# Side-chain replacements in a minibinder against a transglutaminase-like enzyme

The target was a transglutaminase-like enzyme, a putative cysteine protease.

Target sequence: MEDLSEFLRETDCIDFSNPLLVQKADELKAASSDEVDYIERAYRFVRDEIPHSWDARLTVVSKKASDVLKNGTGICWTKSCLLAALLRANKIPGGISYQYLTRADDASDGYIIHALNTVYIDSLQKWIRLDARGNKAGVNAQFSLEKEILAFPARPEFGEKDYCDNHTDLDARLKEILNTSGNILEVRAEW

Starting binder: MTARERRLELAYAAYLRSLLAQLQALANGRPYSSRPGAGGAPPRKVSPEQIRRALAAARRRNRRDREYFAALKSQLSPEARERIARRVREELGV

A model of the two together, with the target as the first chain:
């Protein structure tokens, strides 16, 4: 049996006891009919109502879930922390998964680490992955119980990789980049 | 303006920016990239006729995107949407 308790704990980046997180989680819960509906509402809130900082051309560096709510923006790393926090606030195990993607159509502009979420749906006894990065022309991530519909399908022919992993917290290297950056538009990370 | 309204306005502007970038790429016969680092550069100026042709060609491809953002649009006043659209067009030189 997988140890789900590790995907329910609070971390420095997944700070679901913060009053902003508590308030938002309670609001979403009150609107929800069941567990799956809550997960979908939390997903849609993060995907649609929290603009991605690069898309919105905002420079503020959000470093944790509560920063994303306070500042109203984040990147895939911190938006993944926010969704995990909203899930864990209502006792739904949530984690982080990574992809290694080209920044452009090919490798000419290097690579970036993309983050998305895992979620354990108790009523279905299974894990799914959800990508709440934010949609734009050509990006159509969706909530689906049948198949993954992510922002960026990985393309091995360009050196991209979908790690298909499941982590309890944001990677320490990404945390360090956030902690030392003054402008989120200049952030780059590969490993 | 509430924090939520501000977030929704920023999201709407970001969507419009990406849509205009896609339309300009199509109008110029160039591929549009949606990869994580793409889509920040100012688009080249294009004629209204080129835009109309590109929009017609993109209509079916972008139907799901427009349906998705219809819900977002319904949460913003017509005045806010027009203000945002004007600002994004100015930013992009269209």
């Amino acid at each position: 049996m997988e140890d789900l308790s590790e995907f329910l704990r609070e971390t420095d980046c997944i700070d679901f006891s913060n009053p902003l997180l508590v308030q938002k989680a309670d609001e979403l819960k009150a609107a929800s009919s069941d567990e799956v509906d809550y997960i979908e509402r939390a997903y849609r809130f993060v995907r649609d109502e929290i603009p991605h900082s690069w898309d919105a051309r905002l420079t503020v560096v959000s470093k944790k879930a509560s920063d994303v709510l306070k500042n109203g923006t984040g990147i895939c790393w911190t938006k993944s922390c926010l969704l995990a926090a909203l899930l864990r606030a209502n006792k739904i195990p949530g984690g982080i998964s990574y992809q290694y993607l080209t920044r452009a159509d090919d490798a000419s502009d290097g690579y970036i680490i993309h983050a998305l979420n895992t979620v354990y749906i108790d009523s279905l006894q299974k894990w799914i992955r959800l990508d709440a990065r934010g949609n734009k022309a050509g990006v159509n991530a969706q909530f689906s119980l049948e198949k993954e519909i992510l922002a960026f399908p990985a393309r091995p022919e360009f050196g991209e990789k979908d790690y298909c992993d499941n982590h309890t917290d944001l990677d320490a290297r990404l945390k360090e980049i956030l902690n030392t950056s003054g402008n989120i538009l200049e952030v780059r990370a590969e490993w | 303006m509430t924090a939520r309204e501000r977030r929704l306005e920023l999201a709407y502007a970001a969507y419009l920016r990406s849509l205009l970038a896609q339309l300009q790429a199509l109008a110029n016969g160039r591929p549009y990239s949606s990869r994580p680092g793409a889509g920040g550069a100012p688009p080249r100026k294009v004629s209204p006729e080129q835009i109309r042709r590109a929009l017609a060609a993109a209509r079916r491809r972008n139907r799901r995107d427009r349906e998705y953002f219809a819900a977002l649009k319904s949460q913003l006043s017509p005045e806010a949407r027009e203000r945002i659209a004007r600002r994004v067009r100015e930013e992009l030189g269209v």

All structures and outcomes here were computed predictions, and none was confirmed by experiment.

## Variant 1

The R7→F + A14→P + Y32→P variant, modelled with the target, seemed a much weaker binder than the starting design. It could not be placed reliably. Binder R7 had formed a salt bridge and a backbone hydrogen bond with target E49, both beyond a phenyl ring. Proline at 14 may also have distorted helix 1 where it met target D55 and A56.

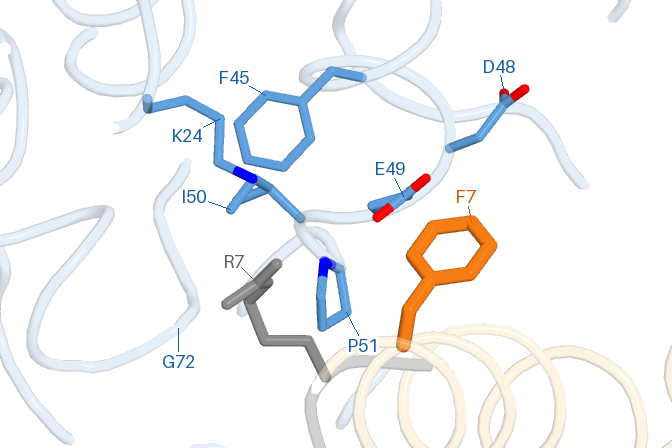
R7→F overlaid on the earlier pose near target F45, E49 and G72, with the old side chain gray, the new one orange and target residues blue. Only one of the repeated predictions is pictured each time, with dashes for its possible hydrogen bonds; the description keeps to bonds found in a majority of the models.

## Variant 2

With R4→K + R7→F + Y68→R + L72→Y, predicted binding fell sharply from the start. No dependable complex emerged. Both replaced arginines had paired with target E49, and binder Y68 had rested against target D48 and N135, so several contacts were at risk together. Binder L72 had made no lasting contact.

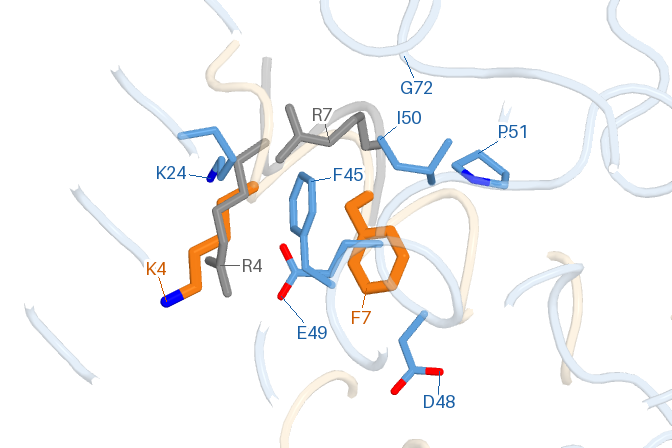
R7→F and R4→K overlaid on the earlier pose, beside target K24, F45 and E49.

## Variant 3

The call for R17→K + S34→R + A38→L + Y68→F was a large drop in predicted binding, leaving the starting design as the current lead. Binder R17, S34 and A38 had hydrogen-bonded to the target backbone at D55, G138 and R103, respectively. Bulkier loop residues may have obstructed that close approach, but the new pose was too uncertain to tell.

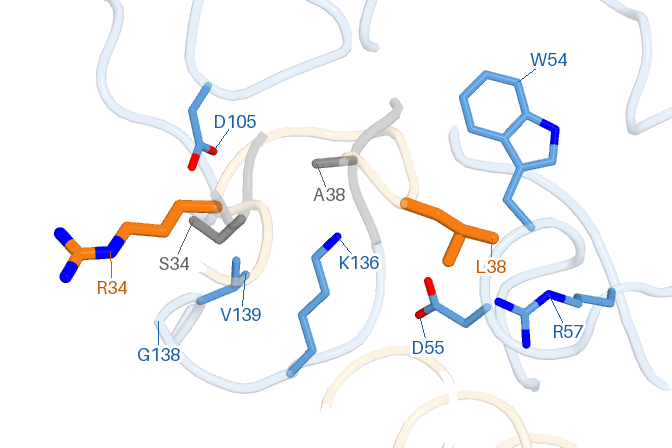
S34→R and A38→L, with target W54, D105 and G138.

## Variant 4

Modelled in the complex, R4→K + Y68→D + A71→R appeared to bind more strongly and became the current lead. Binder D68 traded the tyrosine's packing for a salt bridge with target R47 and a hydrogen bond to target Q142. Elsewhere, binder A11 settled against target P51, and binder Q75 hydrogen-bonded to target E49.

These gains plausibly outweighed two apparent costs: binder K4 lost the salt bridge to target E49, and binder R71 brought positive charge near target R44 and R47. No single replacement could be credited.

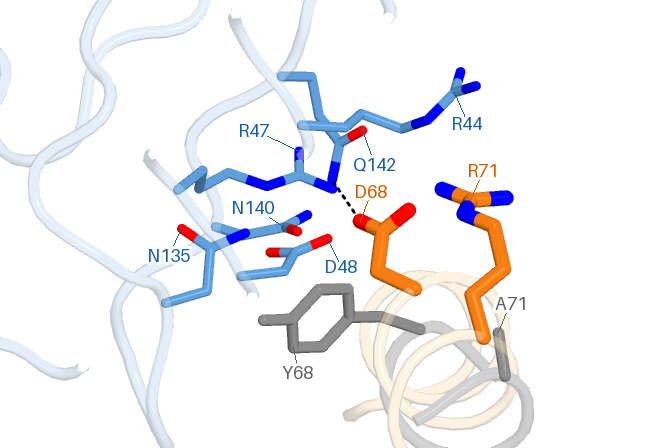
Y68→D and A71→R, with target R44, R47, D48 and Q142.

## Variant 5

For L10→M + A11→L + A14→M + E91→Y, computed binding dropped far below the current lead. The complex was poorly defined. Binder L10, A11 and A14 had lain against target L58, P51 and the D55–A56 pair, respectively, where larger side chains may not have fitted. Tyrosine at 91 also removed the charge that had paired with target R57.

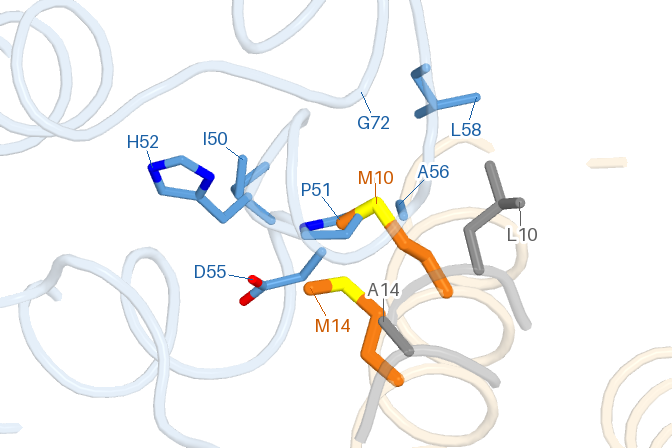
L10→M and A14→M overlaid on the earlier pose, near target P51, D55, A56 and L58.

## Variant 6

The prediction for Y15→F + D68→Y + R71→E put binding far down. Binder F15 kept the packing against target N135 and K136. Binder Y68 returned to target D48 but gave up target R47 and Q142, while binder E71 found no stable partner and binder Q75 lost its hydrogen bond. Undoing these polar links from helix 3 seemed the likeliest cause.

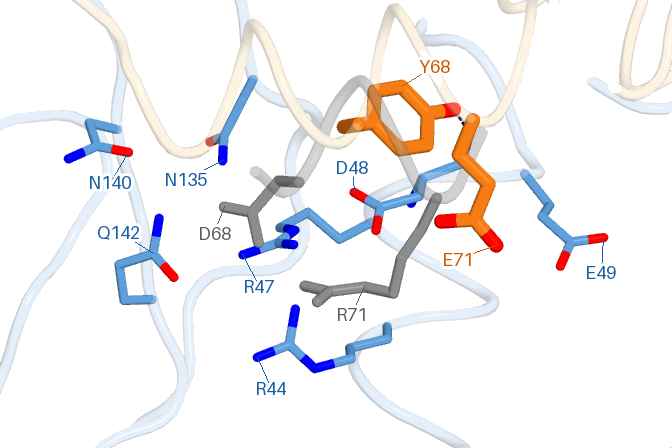
D68→Y and R71→E, with target R44, R47, D48 and Q142.

## Variant 7

The R7→F + D65→N + R71→A variant looked a much weaker binder in the modelled complex. The pose shifted, and binder F7 kept none of the arginine's hold around target F45 and E49. Binder N65 only grazed the target, A71 made no regular contact, and Y15 and Q75 lost their partners. Any relief of charge repulsion at 71 was apparently too little to compensate.

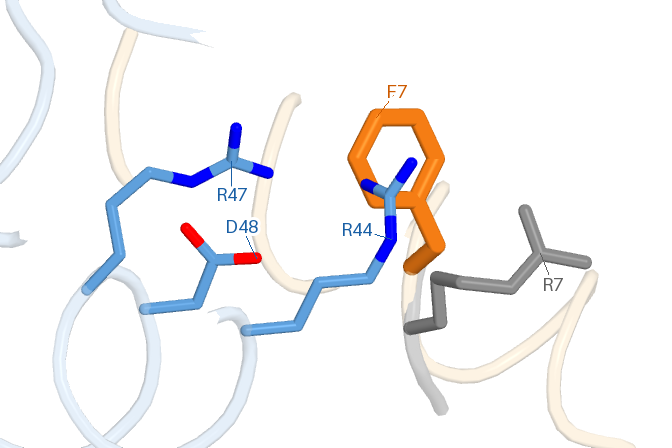
R7→F with the old binder overlaid on the new pose, showing target R44, R47 and D48.

## Variant 8

With R17→W + L19→A + E91→I, expected binding went down steeply. No trustworthy pose remained. Binder R17 had bonded to the backbone of target D55 and lain along target R57, which binder E91 held by a salt bridge. Two hydrophobic replacements probably suited this charged patch poorly. Binder L19 had merely brushed target A137.

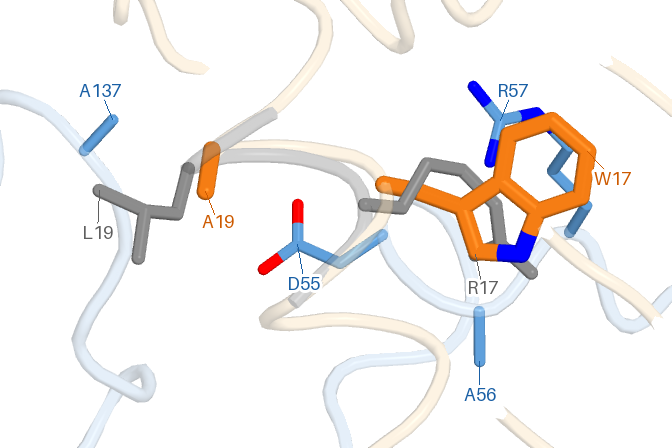
R17→W and L19→A, with target D55, R57 and A137.

## Variant 9

The call on L10→E + Y15→F + S34→M was much weaker predicted binding. The binder's placement became uncertain. Glutamate may have put a charge against the hydrophobic target L58, while methionine needed more room where binder S34 had nestled against target G138.

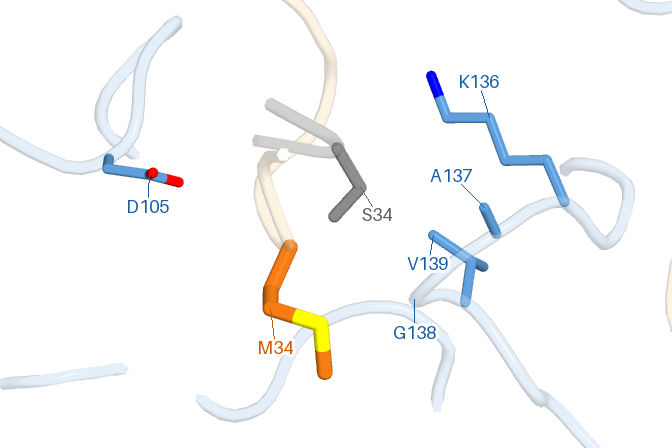
S34→M, with target D105, K136 and G138.

## Variant 10

Modelled with the target, A11→T + S18→N + R71→E seemed to bind far more weakly. It found no convincing pose. Binder A11 had touched target P51, and binder S18 had bonded to the backbone of target A137, so both sites may have needed small residues. Reversing the charge near target R44 and R47 looked sensible but did not rescue the combination.

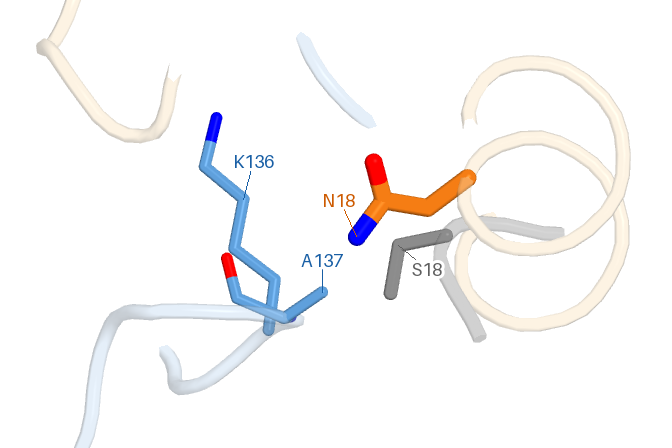
S18→N, with target K136 and A137.

## Variant 11

For R17→E + L19→Q + P36→R + R71→S, predicted binding went down. Locally the chemistry looked attractive: binder E17 formed a salt bridge with target R57, binder R36 bonded to the backbone of target W54, and helix 3 gained contacts with target N135 and N140. Binder Q19 and S71 only skimmed the surface.

However, binder A14 lost target A56, and binder Y15 lost target N135 and K136. That helix 1 packing may have been worth more than the new bonds.

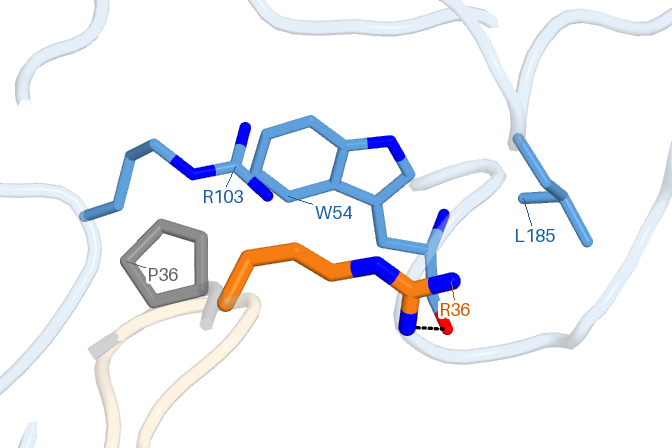
P36→R, with target W54, R103 and L185.

## Variant 12

The prediction for A11→N + Y15→H + Q75→H was a large loss of binding. Binder N11 gained a bond to the backbone of target D48, but binder H15 lost target N135 and binder H75 no longer held target E49. Binder R7, L8 and L10 also slipped off target F45, E49 and L58, respectively. Despite some new contacts, helix 1 appeared less well seated.

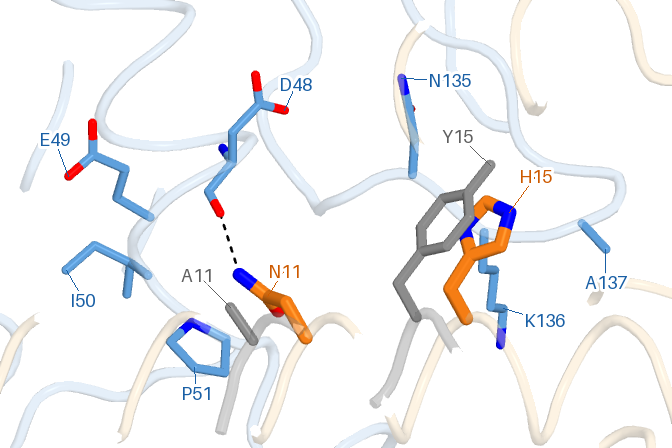
A11→N and Y15→H, with target D48, P51, N135 and K136.

## Variant 13

The Y15→F + I51→L + D65→Q + R66→M variant, modelled in the complex, seemed a stronger binder and succeeded variant 4 as the current lead. Binder D65 had scarcely reached target N140. Glutamine, longer and able to donate hydrogen bonds, packed against that residue and bonded to the target backbone at K136 and V139.

Binder F15 preserved the tyrosine's contacts, and positions 51 and 66 stayed off the interface. Binder Q65 was therefore the most plausible contributor, although it was never tested alone.

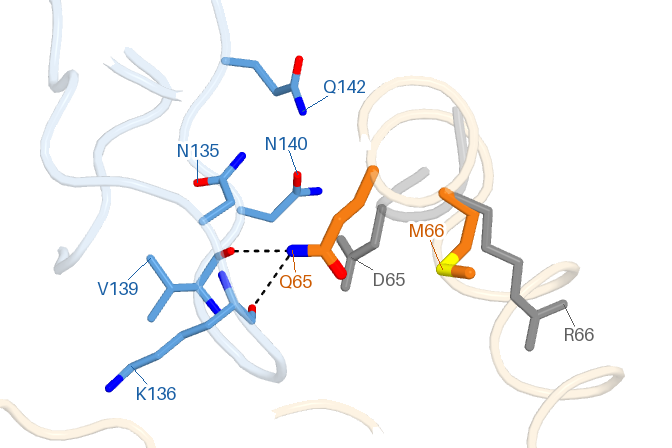
D65→Q and R66→M, with target K136, V139 and N140.

## Variant 14

With R7→F + A14→P + R64→Q + Q65→D, computed binding fell far below the new lead. No reliable arrangement emerged. Besides repeating the helix 1 replacements of variant 1, this removed binder R64, which had bonded to target Q142 and the backbone of target F143. Aspartate at 65 also lacked glutamine's reach and donor group.

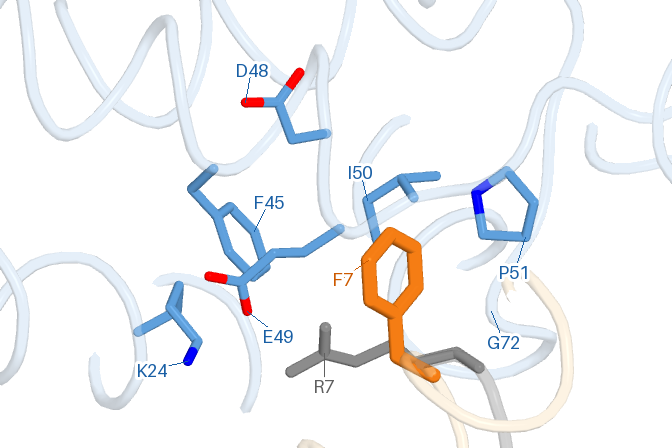
R7→F overlaid on the earlier pose, near target F45, E49 and G72.

## Variant 15

The call for L10→R + Q65→N + D68→R was sharply lower predicted binding. The pose was unresolved, but arginine at 68 would presumably have repelled target R47, the aspartate's former partner. Binder N65 may have been too short to reach the target backbone, and binder R10 put a charge where leucine had covered target P51.

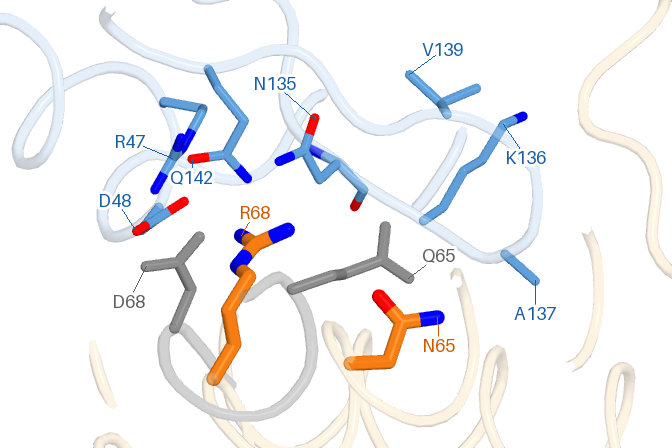
Q65→N and D68→R overlaid on the earlier pose, with target R47, K136, V139 and Q142.

## The resulting design

Variant 13 was the best overall, with predicted binding far above the start and a confidently modelled interface. It carried R4→K + Y15→F + I51→L + D65→Q + R66→M + Y68→D + A71→R.

Final binder: MTAKERRLELAYAAFLRSLLAQLQALANGRPYSSRPGAGGAPPRKVSPEQLRRALAAARRRNRRQMEDFARLKSQLSPEARERIARRVREELGV

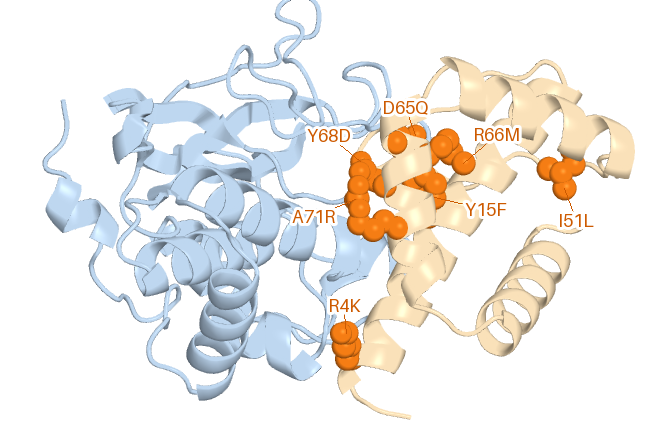
The final complex, with the target pale blue, the binder pale orange and side chains that differ from the start as orange spheres.

## What the predictions favored

On binder helix 1, the predictions favored arginine at 7 for target E49, leucine at 10 and alanine at 11 over target P51, and alanine at 14 against target D55. Phenylalanine or tyrosine at 15 covered target N135 and K136. Binder R17 and S18 bonded to the target backbone, as did the compact loop residues S34 and G37, while binder E91 paired with target R57.

Both improvements added polar contacts from helix 3: aspartate at 68 for target R47 and Q142, and glutamine at 65 for the target backbone at K136 and V139. Binder R64 and Q75 supplied flanking hydrogen bonds, whereas the salt bridge from position 4 was dispensable.

Replacements always came in groups, so individual penalties remained inferences. With that caution, the predictions argued against phenylalanine at binder position 7, charge at 10, larger residues at 11, 14 or 34, proline within helix 1, hydrophobic residues at 91, and giving up the reach of Q65 or the negative charge of D68.